Design review of a minibinder against a Blattabacterium cuenoti protein

The target was the nucleotide modification associated domain-containing protein from Blattabacterium cuenoti, possibly a single domain of it.

Target sequence: MNNISIHVVINNCKKLFKTKLKNYDMSWKYIDNYSIIDLIIAKTIRIINIQKKGFQIVKEETIENTYMDVINYIIIIMIKLNINDNDKISYHDIIYIYTQKLEKICNIIEHKSQFEYVSLNQMLKNLLYLKNNKNKILSHELEEMAFKILYITILLYLIFKSMNINEEKNYYCKLENEL

Starting binder sequence: GLTEEEKEKKLAKKILKKVKELAEIIRSSPKGSKENEEAIKELRKIAKEHPEMARMAFYRLKDEEDKKAFRQAMQ

Computed backbone of the complex, before any changes:
Amino acid sequence: MNNISIHVVINNCKKLFKTKLKNYDMSWKYIDNYSIIDLIIAKTIRIINIQKKGFQIVKEETIENTYMDVINYIIIIMIKLNINDNDKISYHDIIYIYTQKLEKICNIIEHKSQFEYVSLNQMLKNLLYLKNNKNKILSHELEEMAFKILYITILLYLIFKSMNINEEKNYYCKLENEL
Amino acid sequence: GLTEEEKEKKLAKKILKKVKELAEIIRSSPKGSKENEEAIKELRKIAKEHPEMARMAFYRLKDEEDKKAFRQAMQ
């Protein structure tokens, strides 16, 4: 297979999420969901500006990290919508909810026979709709939109990651041939 | 008429089909031939004019040799 597995990108996101949960605990509990959406919008615009420079996207660790941050912030919003403040919610409970949200996306992607066209502008349009209509959006609608945005973002990350899968191998092959 | 979103989807489908055709030509034609060089030039034009759709088309190429041909053309 010449495309990267969805499980690789899922595991990367999960590893980053666990690390930040251990380092910063549940600090996101004190941040409003729409403030998190503003952070996601800023990161999405950063990706758009970098990737519009050409087909060969910069081999930049920051782009990959930015995709993972966005994915994890979207899931944090969904977690916040699904927990009560009154509970002694455990690290394990948070990881369980996190995993369930990603498993659902993974199942959809693995069982699709045709790939829908998705774009960074489509992603940004959905985020701006949430920001501009926050007074009209109910909690279940926010979760539904967040899930849609999550699906789009994971696909875009898959496409980015798959394009770059063999770059380190190609670099080493060039060095060996030149010696 | 068609919405902006519907126009983008149609263009993405056309680009996917064209990228598949060009990758096959690049893989199967002699290097340096007129056919090979014209296909590379056309693929580079698509990537320059529609970089995001070209990335998605690359992702959808099923044959690893087509992906290699695409990558080499972009160098």

All structures and outcomes described here were computed, and no affinity was measured.

The first mutant, A54F, was predicted to bind less tightly than the starting design, which remained the baseline (the best design so far). A54, in the binder's third helix, had rested against target F55. With phenylalanine there, the complex could not be modelled reliably, perhaps because the larger ring had too little room.

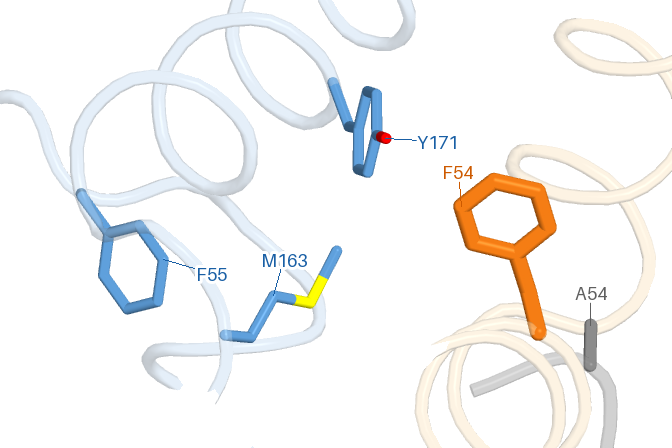
A54F near target F55, M163 and Y171, with the old side chain in gray, the new one in orange and target residues in blue. Each close-up shows one of several predicted models, with close polar atoms joined by dashes; the text counts only contacts that most of the models share.

M53D, K67Y and M74N together gave what was probably a much weaker binder than the baseline, with no dependable bound structure. M53 in helix 3 had lain against target Y117. In helix 4, K67 had touched target N2 and hydrogen-bonded to N3, while M74 had covered target F55. Putting polar groups in place of methionines beside aromatic rings may have been costly, but the substitutions were not tested separately.

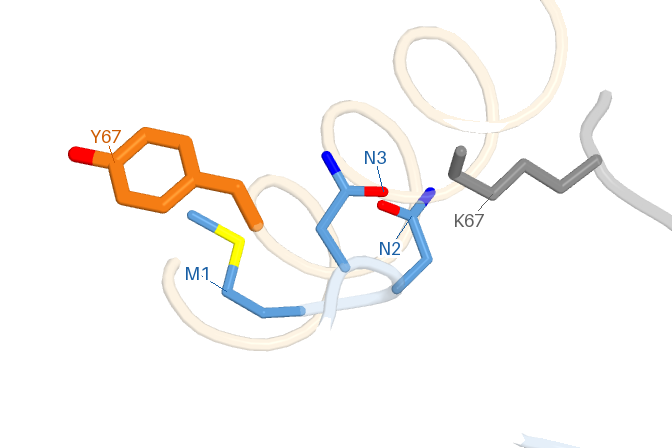
K67Y, overlaid on the baseline pose, near target M1, N2 and N3.

With A12P, binding was expected to decrease. A12 in helix 1 had contacted target Y117, and the mutant had no clear placement on the target. Proline lacks the backbone amide hydrogen that a helix relies on, so it may have distorted this stretch.

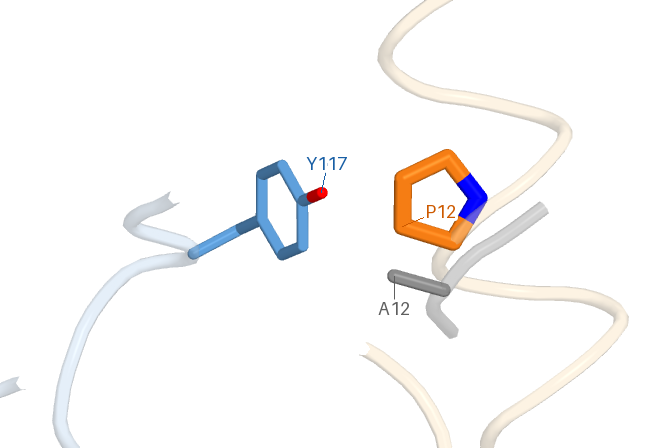
A12P near target Y117.

M56S registered as a predicted gain in affinity and became the baseline. The methionine, in helix 3, had reached target Y117 and I159, whereas serine touched only Y117. Binder R71 also lost its hydrogen bond to the backbone of target M163. These losses did not explain the gain, though a smaller side chain may have let the helix settle more comfortably.

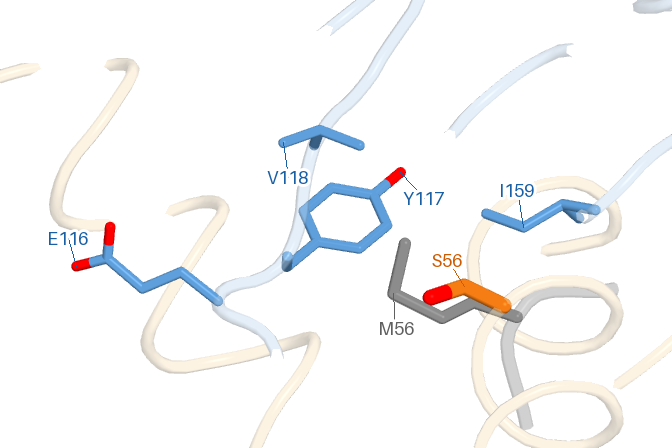
M56S near target E116, Y117, V118 and I159.

R55V was computed to be strongly detrimental, and its binding mode was unresolved. R55 in helix 3 had lain against target F55 and M163, and in the starting design it had hydrogen-bonded to the backbone of target Q51, G54 and F55. Valine has neither arginine's reach nor its side-chain donors, which plausibly accounted for the loss.

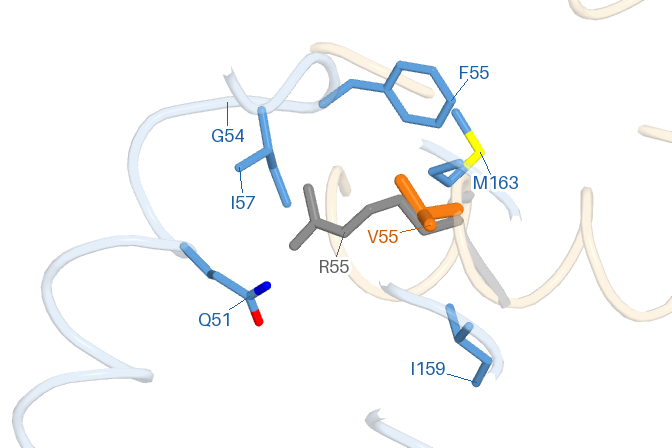
R55V, overlaid on the baseline pose, near target Q51, G54, F55, I57, I159 and M163.

The next substitution was A54G, and the predicted result was essentially no change, so alanine stayed. In this baseline A54 had no consistent contact with the target, and glycine only grazed target F55. Binder F70 picked up target M163. Taken with A54F, this suggested that the position tolerated losing bulk better than gaining it.

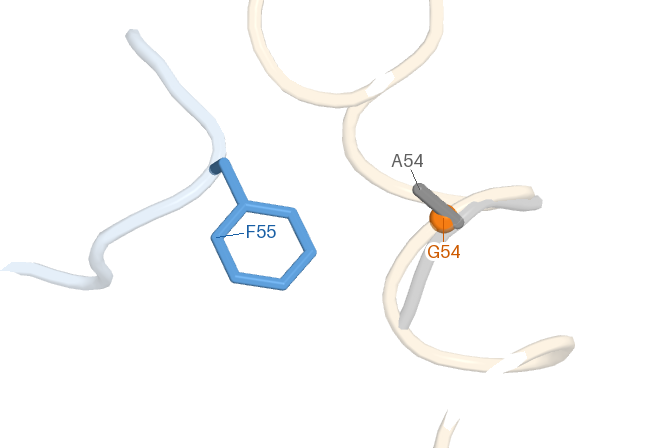
A54G near target F55.

The S56I mutant was predicted to bind less tightly than the baseline. Isoleucine touched target Y117 just as serine had, and binder K9 gained a contact with the same ring, so the contacts offered no clear cause. Both methionine and isoleucine had now fared worse than serine, hinting that hydrophobic bulk was unwelcome here.

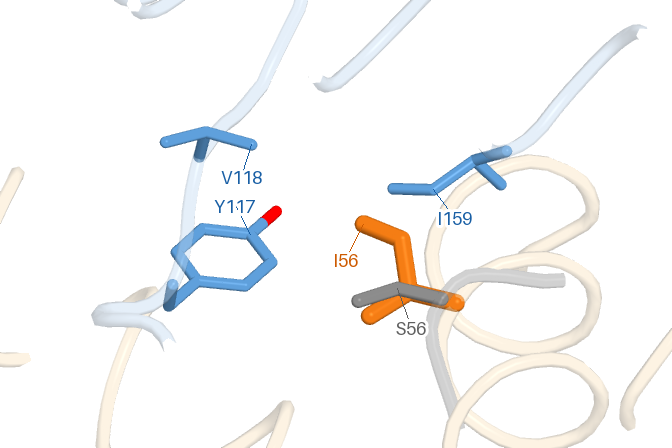
S56I near target Y117, V118 and I159.

Against the baseline, the combination of E8R, F70Y and R71Y was probably a far weaker binder, and no trustworthy complex emerged. E8 in helix 1 had touched target Y117 and hydrogen-bonded to S119. In helix 4, R71 had bonded to the backbone of target S162, while F70 had no persistent contact. The charge reversal or the missing arginine could have disrupted these polar interactions, but neither was isolated.

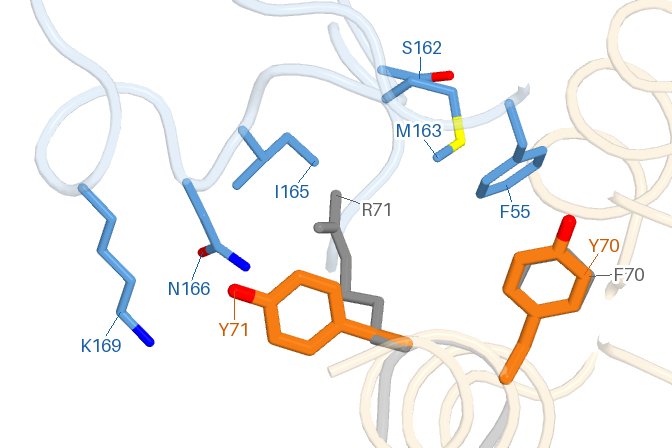
R71Y and F70Y, overlaid on the baseline pose, near target F55, S162, M163, I165, N166 and K169.

Once E5Q, A47F and A54V were introduced together, binding was expected to fall. In helix 1, position 5 went from resting on target Q122 to merely brushing it. In helix 2, F47 reached target G54 as well as the F55 that alanine had touched. V54, like A54, made no lasting contact, and binder F58 gained target F55 and S162. The added packing brought no net benefit, and the responsible substitution remained unclear.

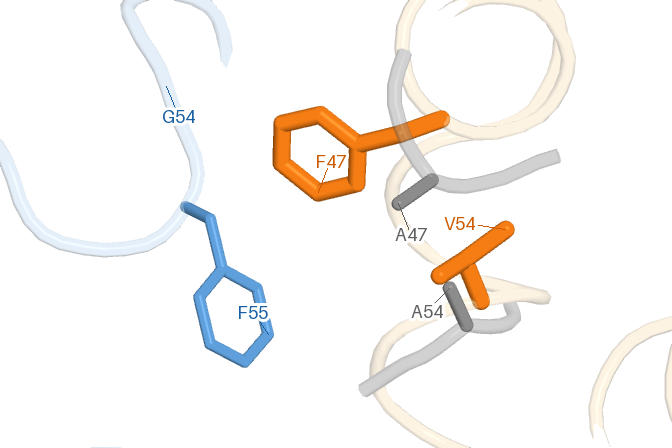
A47F and A54V near target G54 and F55.

R60Y came out as a large predicted gain and was carried forward. R60 in helix 3 had hydrogen-bonded to the backbone of target F115. Tyrosine instead packed against F115 and bonded to the backbone of target E116. Binder A12, K13 and L16 also closed in on F115, while binder Y59 lost touch with it and the salt bridge between binder K9 and target E116 disappeared. The likely benefit was that the ring, together with helix 1, enclosed a hydrophobic loop residue while still supplying a hydrogen bond.

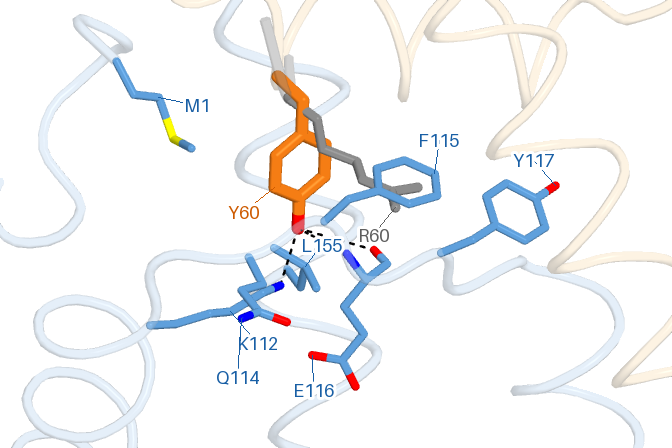
R60Y near target M1, K112, Q114, F115, E116, Y117 and L155.

The mutant combining M53V, A54S and Y59P was computed to be severely impaired, without a credible bound arrangement. These helix 3 positions had all met the target: M53 at Y117, A54 at F55, and Y59 at L155, L158 and I159. Proline would remove the ring from that hydrophobic patch and could kink the helix, making it a plausible but unproven cause.

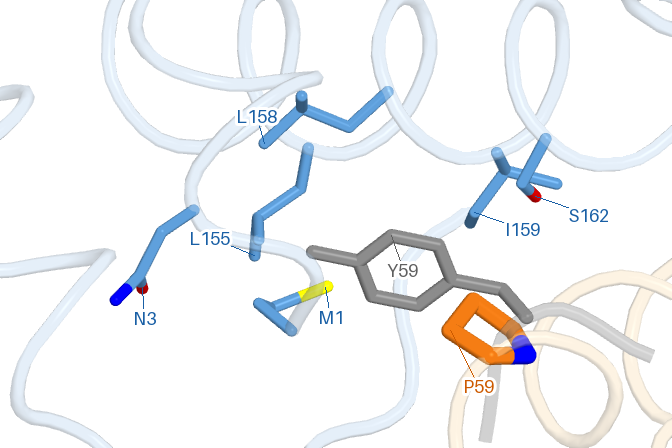
Y59P near target M1, N3, L155, L158, I159 and S162.

Next came A12L, Y60F and R71L, and the predicted outcome was a steep decline. L12 kept alanine's contacts with target F115 and Y117. F60 still met F115 but, lacking the hydroxyl, made no bond to the E116 backbone. L71 exchanged arginine's bond to the target S162 backbone for packing against M1 and M163. Elsewhere, despite some new contacts, binder M53 and S56 left target Y117, and binder F70 left target M163. Lost hydrogen bonds or crowding at position 12 could each have contributed.

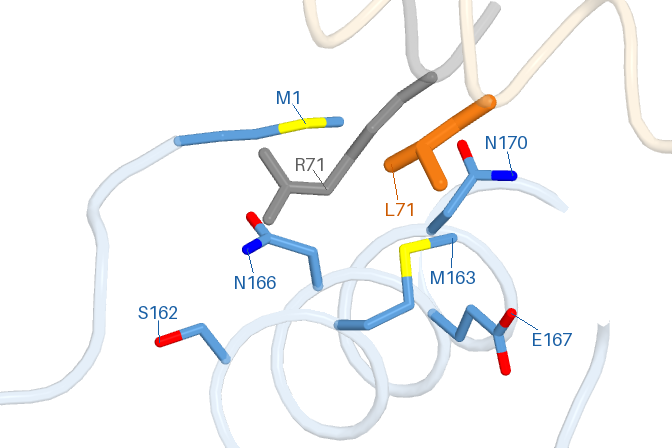
R71L near target M1, S162, M163, N166, E167 and N170.

The K20E, A23L and E64P mutant was predicted to bind more tightly and became the baseline. Positions 20 and 23 in helix 1 stayed clear of the target before and after, while P64, at the start of helix 4, lightly touched target M1 where glutamate had no stable contact. Binder E5 gained target Q122, P51 gained target F55, and R55 bonded to the target Q51 backbone. The effect may have been indirect, since proline often suits a helix's first turn, but no single substitution could be credited.

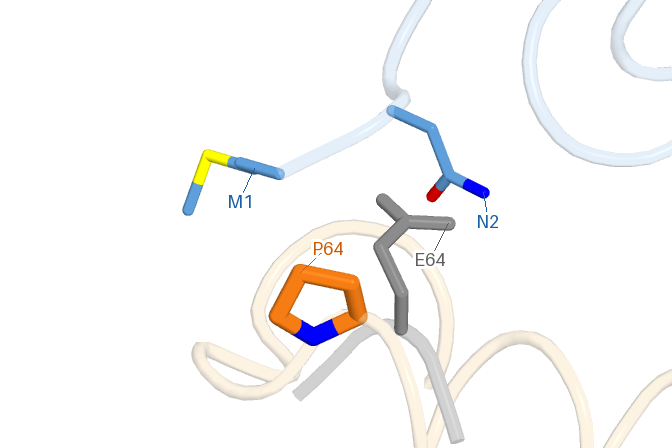
E64P near target M1 and N2.

Relative to that baseline, the mutant with L16R, M53Q and F70Y was probably the weaker binder. R16 still touched target F115, and Q53 kept target Y117 and added a hydrogen bond to it. Y70 retained target M163 but lost F55, as did binder A47, P51 and A54. This uncovering of F55 may have outweighed the new bond, although it could not be traced to one substitution.

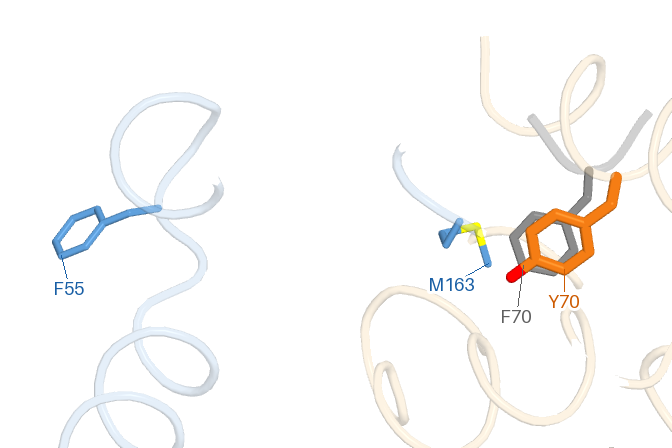
F70Y near target F55 and M163.

With S56Y, binding was expected to drop sharply. Where serine had touched only target Y117, tyrosine also reached E116, V118, L156 and I159 and hydrogen-bonded to the V118 backbone. However, binder R55 lost its bond to target Q51, Y59 lost target L155, and K67 lost its packing against target N2. The ring may have wedged the partners out of alignment, consistent with the other large residues tried here.

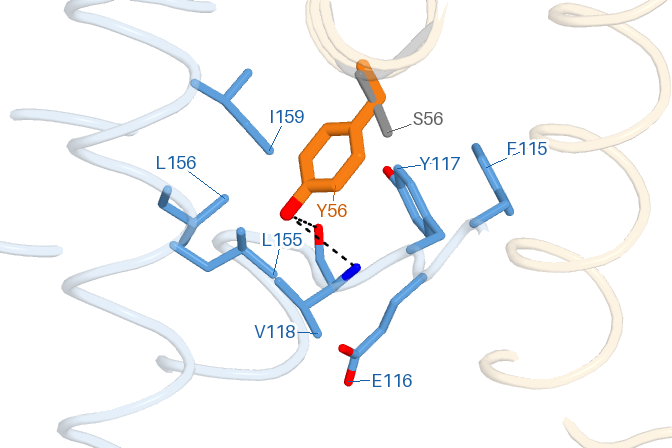
S56Y near target F115, E116, Y117, V118, L155, L156 and I159.

The best design overall carried K20E, A23L, M56S, R60Y and E64P. It had a confidently modelled interface and was predicted to bind far better than the starting design.

Final binder sequence: GLTEEEKEKKLAKKILKKVEELLEIIRSSPKGSKENEEAIKELRKIAKEHPEMARSAFYYLKDPEDKKAFRQAMQ

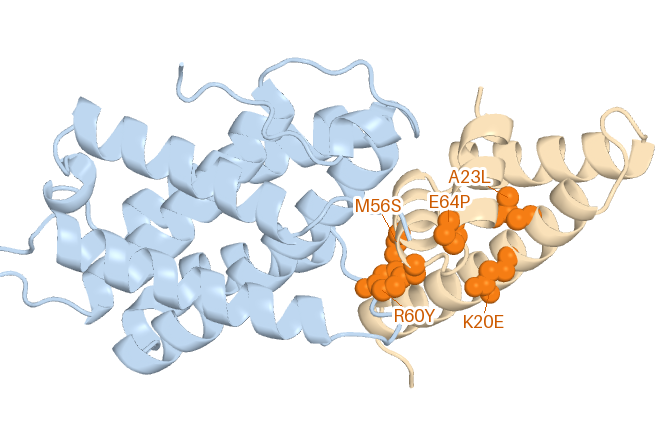
The final complex, with the target in pale blue, the binder in pale orange and side chains differing from the start as orange spheres.

For this target, the predictions favored covering the aromatic loop residues F55, F115 and Y117, along with the helical patch at L155, L158, I159 and M163. On the binder, the clearest preferences were tyrosine at 60 for target F115 and the E116 backbone, small serine at 56 beside target Y117, and long, hydrogen-bonding arginine at 55 for the backbone around target F55. Alanine suited positions 12 and 54, with glycine also tolerated at 54. Evidence from combined substitutions more tentatively supported M53, Y59 and F70 for hydrophobic packing, K67 and R71 for hydrogen bonds, and the E20, L23 and P64 set.

The predictions argued against bulk at binder positions 54 and 56, proline within the contacting helices at 12 and possibly 59, and changes that stripped packing from target F55. Extra contacts at one position were a poor guide when the surrounding ones were lost.